# Tuning a nanobody against a DUF7352 protein

A tryptophan sits on a strand of the target, among leucines and proline-rich loops, at the site this nanobody is modelled to cover. The target is a DUF7352 domain-containing protein from candidate-phyla bacteria. All structures and binding effects here are computed, not measured.

Target sequence: MRTIYKYPIPIEGAFEIELPTGAMILSFQSQNGVPCIWAMVDTGFVEEERSFRLFGTGHPIGNIPKGVSLHYIGTMQQSQIPPLVWHLFEEAKK

Starting nanobody: QVQLVESGGGLVQAGGSLRLSCAASGFDSRYAIMAWYRQAPGKEREWVAAIAGGIDLTRYADSVKGRFTISRDNAKNTVYLQMNSLKPEDTAVYYCNVLDWRGVRPAEDYWGQGTQVTVSA

The predicted pose of the binder on its target:
């Protein structure tokens, strides 16, 4: 069945999520203070591990590993006070 | 169960220093924001400093930038607030706060009981 699922995420510099193969990431937003991604998925497909990088505004982006590219997903304001803004990327092998 | 216990408050002269501690357990720091707030008599509670759980990103209110430092020690499950160059205006009850969203529906705020800081002229 094709549908849209919500995935709460950690605030962690690098993390993985199990998603159905071919999942399309639609957005990165806060819902009731919870950082989430939404993805269009086919629930009939096997899950695979997808890898992400998360940065706060003003934090340095360090060296990107050889053979890896970062694909921008979105920017999300988790709160105004404290002022927390996160920028999410997916890692992809070149 | 999230549990927060503050300590380290006391009386100090202006220009002095204190370190507040918050023993903080019952949550996964990757799915949490830890913070310090303060409330002076007759005033509303105000945010002081925050640390993001899994990244060690810190943020400070303008009134404390350069004087206060938030940090944590994961081995001890403790969040600290190092307060330097204290002013009488810093006199308040200081509260530890955790915003947690792991294993629960909406994100929830948790608060300690507070620790009194008094800065004399």
């Amino acid at each position: 069945m094709r549908t849209i699922y919500k995935y709460p995420i950690p605030i962690e510099g690098a993390f993985e999520i199990e998603l159905p193969t071919g999942a399309m990431i639609l957005s990165f937003q806060s819902q009731n203070g919870v950082p989430c991604i939404w993805a269009m998925v086919d629930t009939g497909f096997v899950e695979e591990e997808r890898s992400f990088r998360l940065f706060g505004t003003g934090h340095p982006i360090g060296n990107i590993p050889k053979g890896v590219s970062l694909h921008y997903i979105g920017t999300m304001q988790q709160s105004q006070i404290p002022p927390l803004v996160w920028h999410l990327f997916e890692e992809a092998k070149k | 169960q999230v549990q927060l216990v503050e300590s380290g408050g006391g009386l100090v002269q202006a220009g002095g220093s204190l370190r507040l501690s918050c023993a903080a357990s019952g949550f996964d720091s990757r799915y949490a924001i830890m913070a310090w707030y303060r409330q002076a008599p007759g005033k509303e509670r105000e945010w002081v400093a925050a640390i993001a759980g899994g990244i060690d990103l810190t943020r400070y209110a303008d009134s404390v930038k350069g004087r206060f430092t938030i940090s944590r020690d994961n081995a001890k499950n403790t969040v600290y607030l190092q307060m330097n160059s204290l002013k009488p205006e810093d006199t308040a009850v200081y509260y530890c706060n955790v915003l947690d969203w792991r294993g629960v529906r909406p994100a929830e705020d948790y608060w300690g009981q507070g620790t009194q800081v008094t800065v004399s002229a």

Each design is compared with the baseline, the best design so far. Numbering is sequential along each chain, without an antibody scheme, and all mutations are in the nanobody.

## 1. L99R and V104T

What happens when two CDR3 side chains become polar? Neither Leu99 nor Val104 keeps contact with the target.

The pair is expected to enhance affinity and becomes the baseline. Arg99 hydrogen-bonds to the backbone of target Ile81, while Thr104 grazes Pro8. Arginine's reach may help, but neither mutation is tested alone.

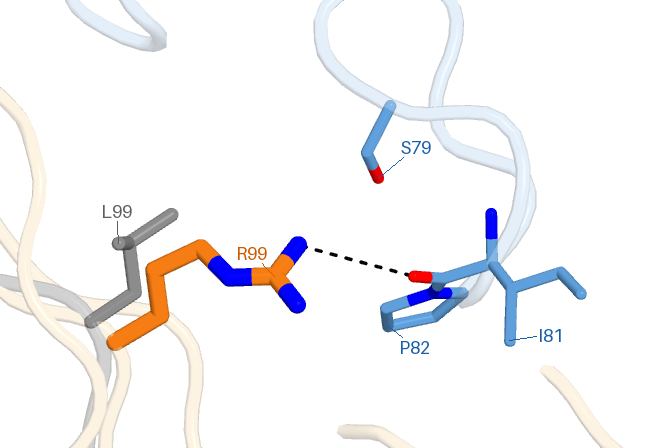
L99R near target Ser79, Ile81 and Pro82, with the old side chain gray, the new one orange and target residues blue. In every panel, a dashed line is a polar contact in that particular model; the discussion ignores those that don't recur across predictions.

## 2. R99Q and G103L

How does CDR3 respond to glutamine and leucine? Arg99 bonds to target Ile81, and Gly103 brushes Pro8 and Val34.

Computed binding goes down sharply. Neither replacement holds a target contact. The hydrogen bond is gone, and leucine may also hinder a loop shape that glycine allows.

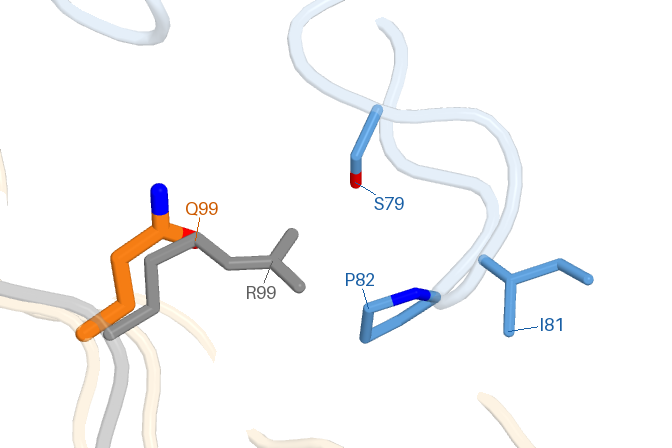
R99Q beside target Ser79, Ile81 and Pro82.

## 3. R30L and R105Y

What if two arginines lose their charge? In CDR1, Arg30 lies against target Glu12 and shares a backbone hydrogen bond with Ile11. In CDR3, Arg105 skims Val34.

The predicted effect is neutral, so the baseline stays. Leu30 keeps both interactions, as backbone bonding needs no particular side chain. Tyr105 touches target Val34 and bonds to Gln31 and Asn32, without net benefit.

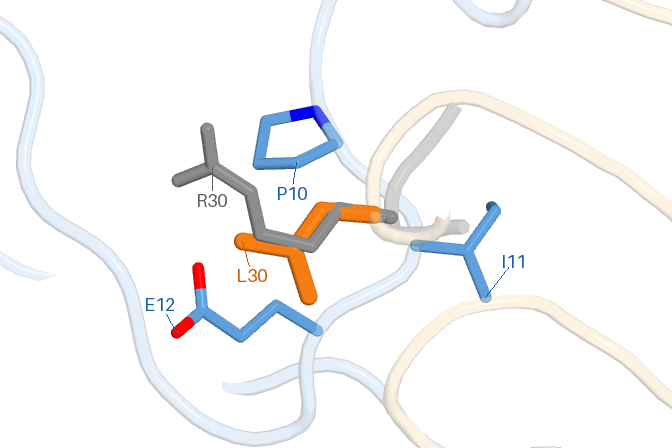
R30L beside target Pro10, Ile11 and Glu12.

## 4. R99N and W101H

What do smaller CDR3 side chains do? Arg99 bonds to target Ile81, while Trp101 rests against Ile11, Val34, Pro35 and Gln78.

Computed binding holds steady, and the baseline stands. Asn99 loses contact, but His101 keeps all those neighbors except Gln78. A smaller ring apparently can serve here, and the Arg99 bond looks dispensable.

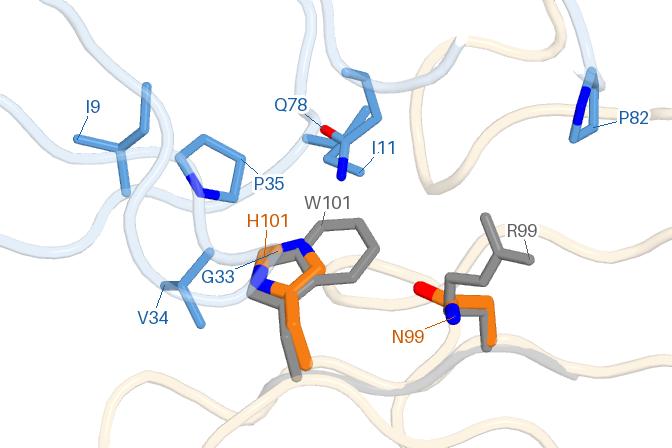
W101H and R99N, with target residues including Ile11, Val34, Pro35 and Gln78.

## 5. Y31F and R59H

How do phenylalanine and histidine fare? Tyr31 in CDR1 covers target Ile9 and Pro10. Arg59 in CDR2 leans on Pro83 and bonds to the backbones of Thr57 and Pro83.

These mutations are expected to reduce affinity. Phe31 preserves its contacts, whereas His59 meets only target Leu84. Histidine is probably too short to replace arginine's hydrogen bonds.

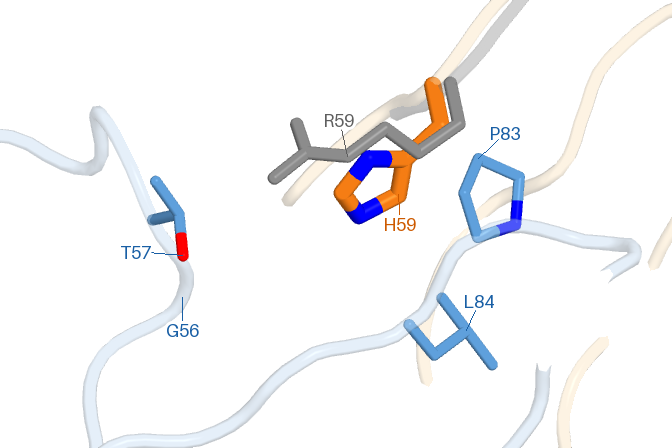
R59H among target Gly56, Thr57, Pro83 and Leu84.

## 6. A50W and I55F

What do aromatic rings bring to CDR2? Ala50 touches target Pro82, and Ile55 nestles among Ile11, Glu12, Gly13, Leu54 and Trp86.

Predicted affinity is about the same, leaving the baseline in place. Trp50 adds target Leu84, Trp86 and a backbone bond to Pro83, and nanobody Thr58 bonds to target His59. However, Phe55 loses Leu54, and the nanobody's Trp47, Ala52 and Gly54 shed interactions. Gains and losses seem to cancel.

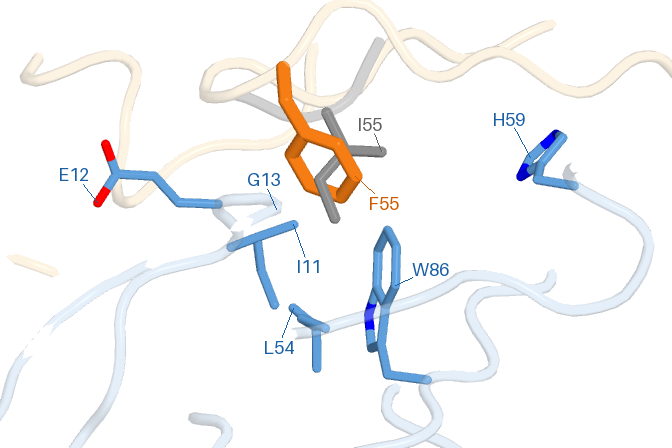
I55F with target residues including Ile11, Leu54 and Trp86.

## 7. Y31E and I33K

What follows from adding charges to CDR1? Tyr31 lies over target Ile9 and Pro10, and Ile33 meets Leu84.

The predicted effect is strongly negative. The nanobody cannot be placed reliably, so its new contacts are unknown. Burying charges against nonpolar side chains is a likely cost.

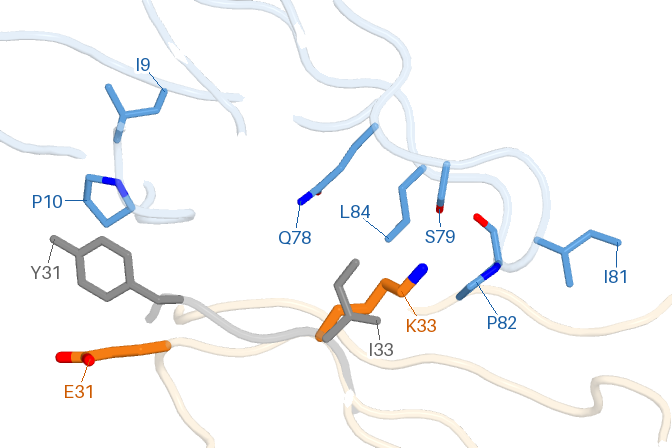
I33K and Y31E laid onto the earlier design's pose, near target Ile9, Pro10 and Leu84.

## 8. L57Y and R99Q

How does a CDR2 tyrosine combine with glutamine in CDR3? Leu57 contacts target Gly56, His59 and Trp86, while Arg99 bonds to Ile81.

Computed binding is essentially unchanged, as is the baseline. Tyr57 adds target Leu84 and takes over Arg59's bond to the Thr57 backbone. Nanobody Asp56 bonds to target His59, and Gln99 merely grazes Gln78. Glutamine's tolerance here points toward G103L as the trouble in design 2, unless Tyr57 masks a loss.

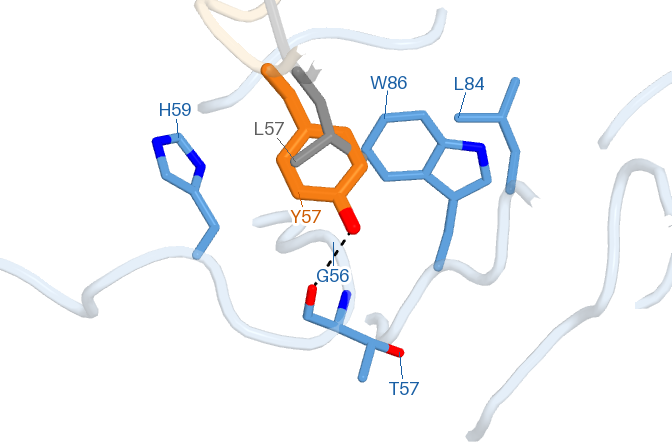
L57Y among target Gly56, Thr57, His59, Leu84 and Trp86.

## 9. I33T and A50M

What if one side chain shrinks while another grows? Ile33 sits against target Leu84, and Ala50 against Pro82.

Computed binding goes down. Thr33 hardly reaches Leu84, and although Met50 touches both target residues, nanobody Arg59 loses its hold on Pro83. Methionine apparently cannot offset those losses.

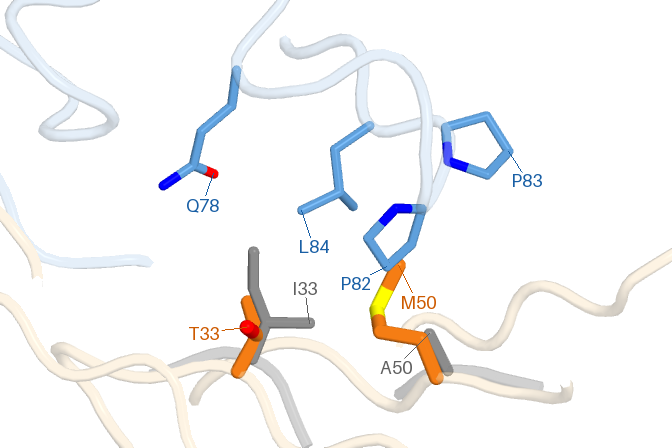
A50M and I33T near target Gln78, Pro82, Pro83 and Leu84.

## 10. R59E and G103S

What does a charge reversal do alongside a small CDR3 change? Arg59 bonds to the backbones of target Thr57 and Pro83, and Gly103 lightly touches Pro8 and Val34.

The predicted effect is negative. Glu59 still touches Pro83 but forms neither bond, plausibly because a carboxylate cannot donate hydrogen bonds to backbone carbonyls. Ser103 loses contact and may share the blame.

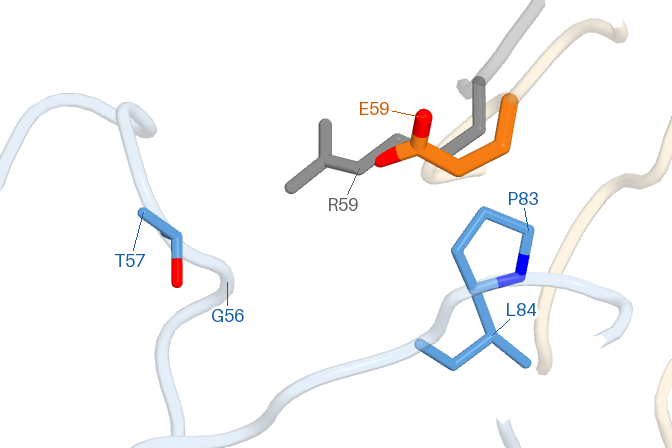
R59E near target Gly56, Thr57, Pro83 and Leu84.

## 11. D100T and E108R

Does replacing two acidic CDR3 residues matter? Neither Asp100 nor Glu108 engages the target.

Computed binding goes up, making this the baseline. Both replacements also stay clear of the target. Nanobody Thr104 now meets target Lys6, while Trp101 leaves Gln78. The loop may settle differently, but the contacts offer no clear explanation.

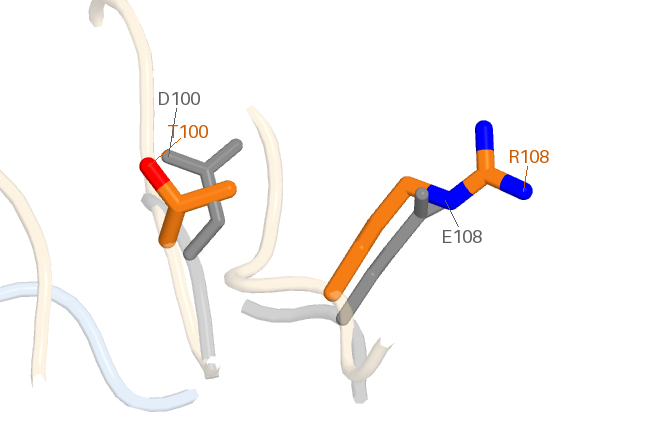
D100T and E108R, with no target residue close enough to draw.

## 12. I55D and R59G

What do aspartate and glycine do in CDR2? Ile55 fills the space around target Ile11, Leu54 and Trp86, and Arg59 bonds to the Thr57 backbone.

Affinity is expected to fall. Asp55 disengages, Gly59 only skims target Leu84, and nanobody Gly54 loses its backbone bond to Ile11. New contacts from the nanobody's Tyr37, Ala50 and Ala52 do not compensate. Aspartate probably suits this greasy patch poorly, though losing arginine may matter too.

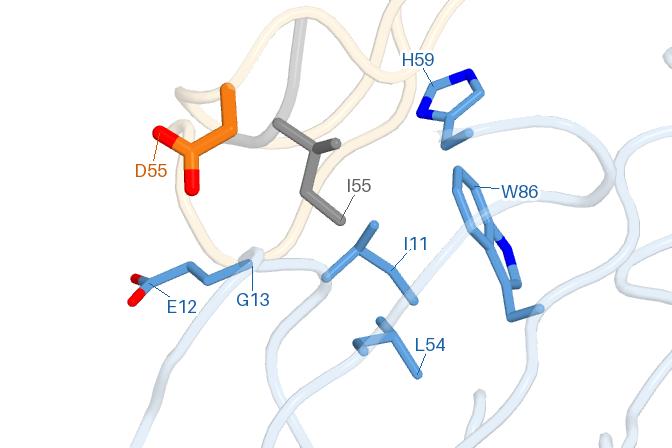
I55D with target residues including Ile11, Leu54 and Trp86.

## 13. A52V and R99N

How does valine in CDR2 pair with asparagine in CDR3? Ala52 touches target Trp86, and Arg99 now only brushes Ser79, Ile81 and Pro82.

The predicted effect is negligible, and the baseline remains. Val52 adds target Ile11 and Leu84, while Asn99 is out of contact. Target Gly13 gains a backbone bond to nanobody Gly54 but loses Ile55. There seems to be room for modest growth at position 52.

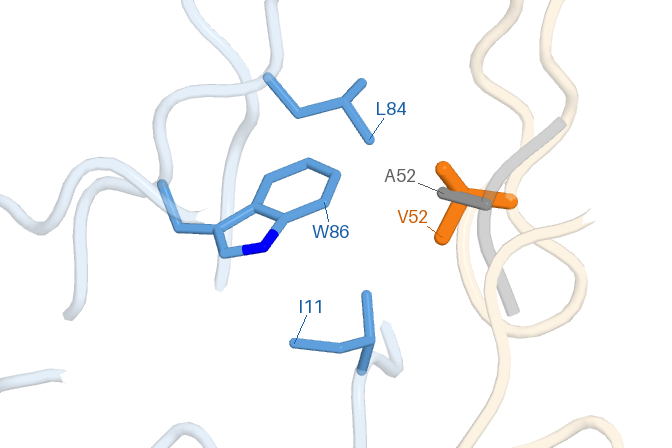
A52V beside target Ile11, Leu84 and Trp86.

## 14. R30F and W101H

What happens when histidine returns with a different partner? Arg30 contacts target Ile11 and Glu12. Trp101 bonds to the Ile9 backbone and covers Ile11, Val34 and Pro35.

The combination is expected to reduce affinity. Phe30 keeps its interactions and nanobody Ile33 gains target Ile11, but His101 retains only Val34. Histidine kept more in design 4, so its fit may depend on the surrounding sequence.

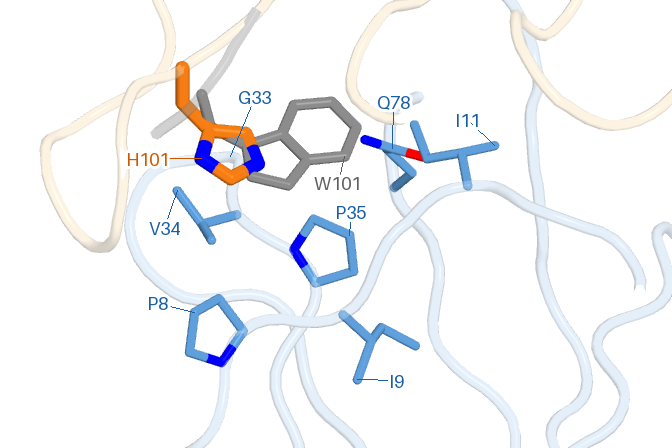
W101H with target residues including Ile9, Ile11, Val34 and Pro35.

## 15. S29Y and R108E

What comes of a CDR1 tyrosine and restoring the CDR3 glutamate? Ser29 and Arg108 have no lasting target contacts.

The predicted effect is positive, and this design becomes the baseline. Neither new residue engages the target, and nanobody Thr104 loses touch with target Pro8. The contacts do not explain the gain, but Arg108 is evidently not required.

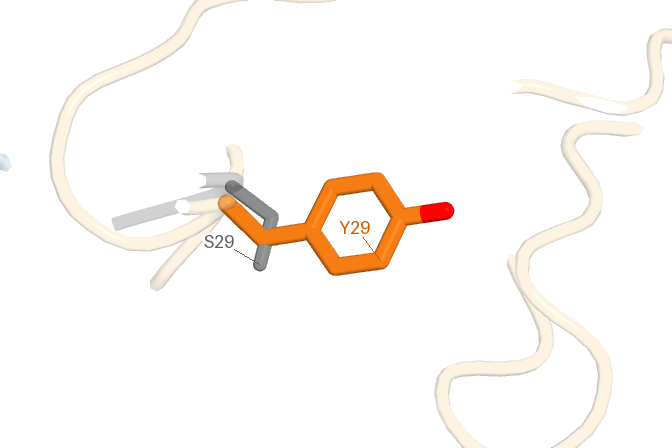
S29Y, with no target residue close enough to draw.

## 16. I33S and A52W

How does a small polar residue combine with a bulky ring? Ile33 meets target Leu84, and Ala52 meets Trp86.

Computed binding drops steeply. Ser33 loses contact, while Trp52 spans target Ile11, Pro82, Leu84 and Trp86. Nanobody Trp101 regains Gln78, but Leu57 loses Gly56 and Arg59 no longer leans on Pro83. Lost isoleucine packing, crowding by tryptophan, or both could be responsible.

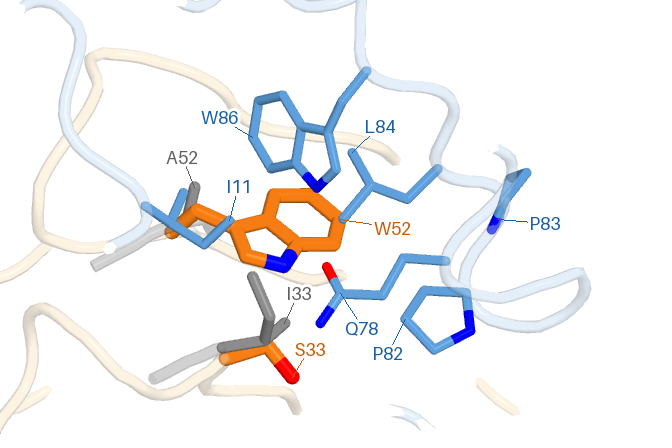
A52W and I33S near target residues including Ile11, Leu84 and Trp86.

## What does this target want from a binder?

Design 15 is the overall best, carrying S29Y, L99R, D100T and V104T. Its modelled interface is confident, and its predicted binding is far better than the start's, although none of these residues makes a firm target contact.

Final nanobody: QVQLVESGGGLVQAGGSLRLSCAASGFDYRYAIMAWYRQAPGKEREWVAAIAGGIDLTRYADSVKGRFTISRDNAKNTVYLQMNSLKPEDTAVYYCNVRTWRGTRPAEDYWGQGTQVTVSA

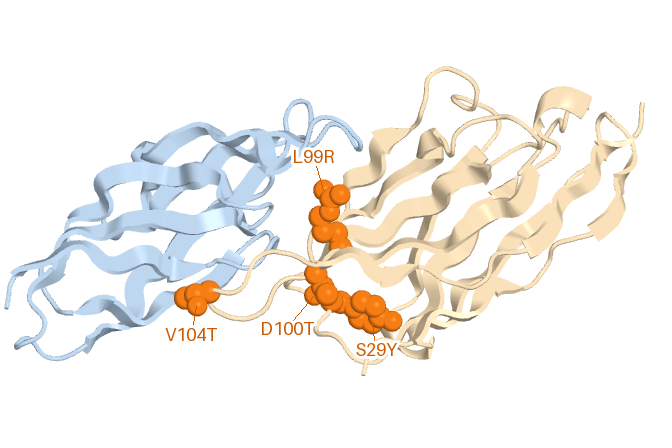
The final complex, with the target pale blue, the nanobody pale orange and side chains that differ from the start as orange spheres.

The predictions favor nonpolar coverage of target Ile11, Leu84 and Trp86, supplied by nanobody Ile33, Ala52, Ile55 and Leu57. They also favor a ring at position 31 over target Ile9 and Pro10, while nanobody Trp47 and Ala50 meet target Pro82. Arginine's long hydrogen-bond donor suits position 59, and tryptophan looks more dependable than histidine at 101. Backbone bonds from nanobody positions 30, 54 and 107 to target Ile11 and Asn32 complete the interface.

With the caveat that every mutation is tested in a pair, the predictions disfavor charges at nanobody positions 31, 33 and 55, small polar residues at 33, tryptophan at 52, and replacing Arg59 or Gly103. Extra contacts from larger side chains bring no predicted gain here, whereas changes at the edge of the interface sometimes do.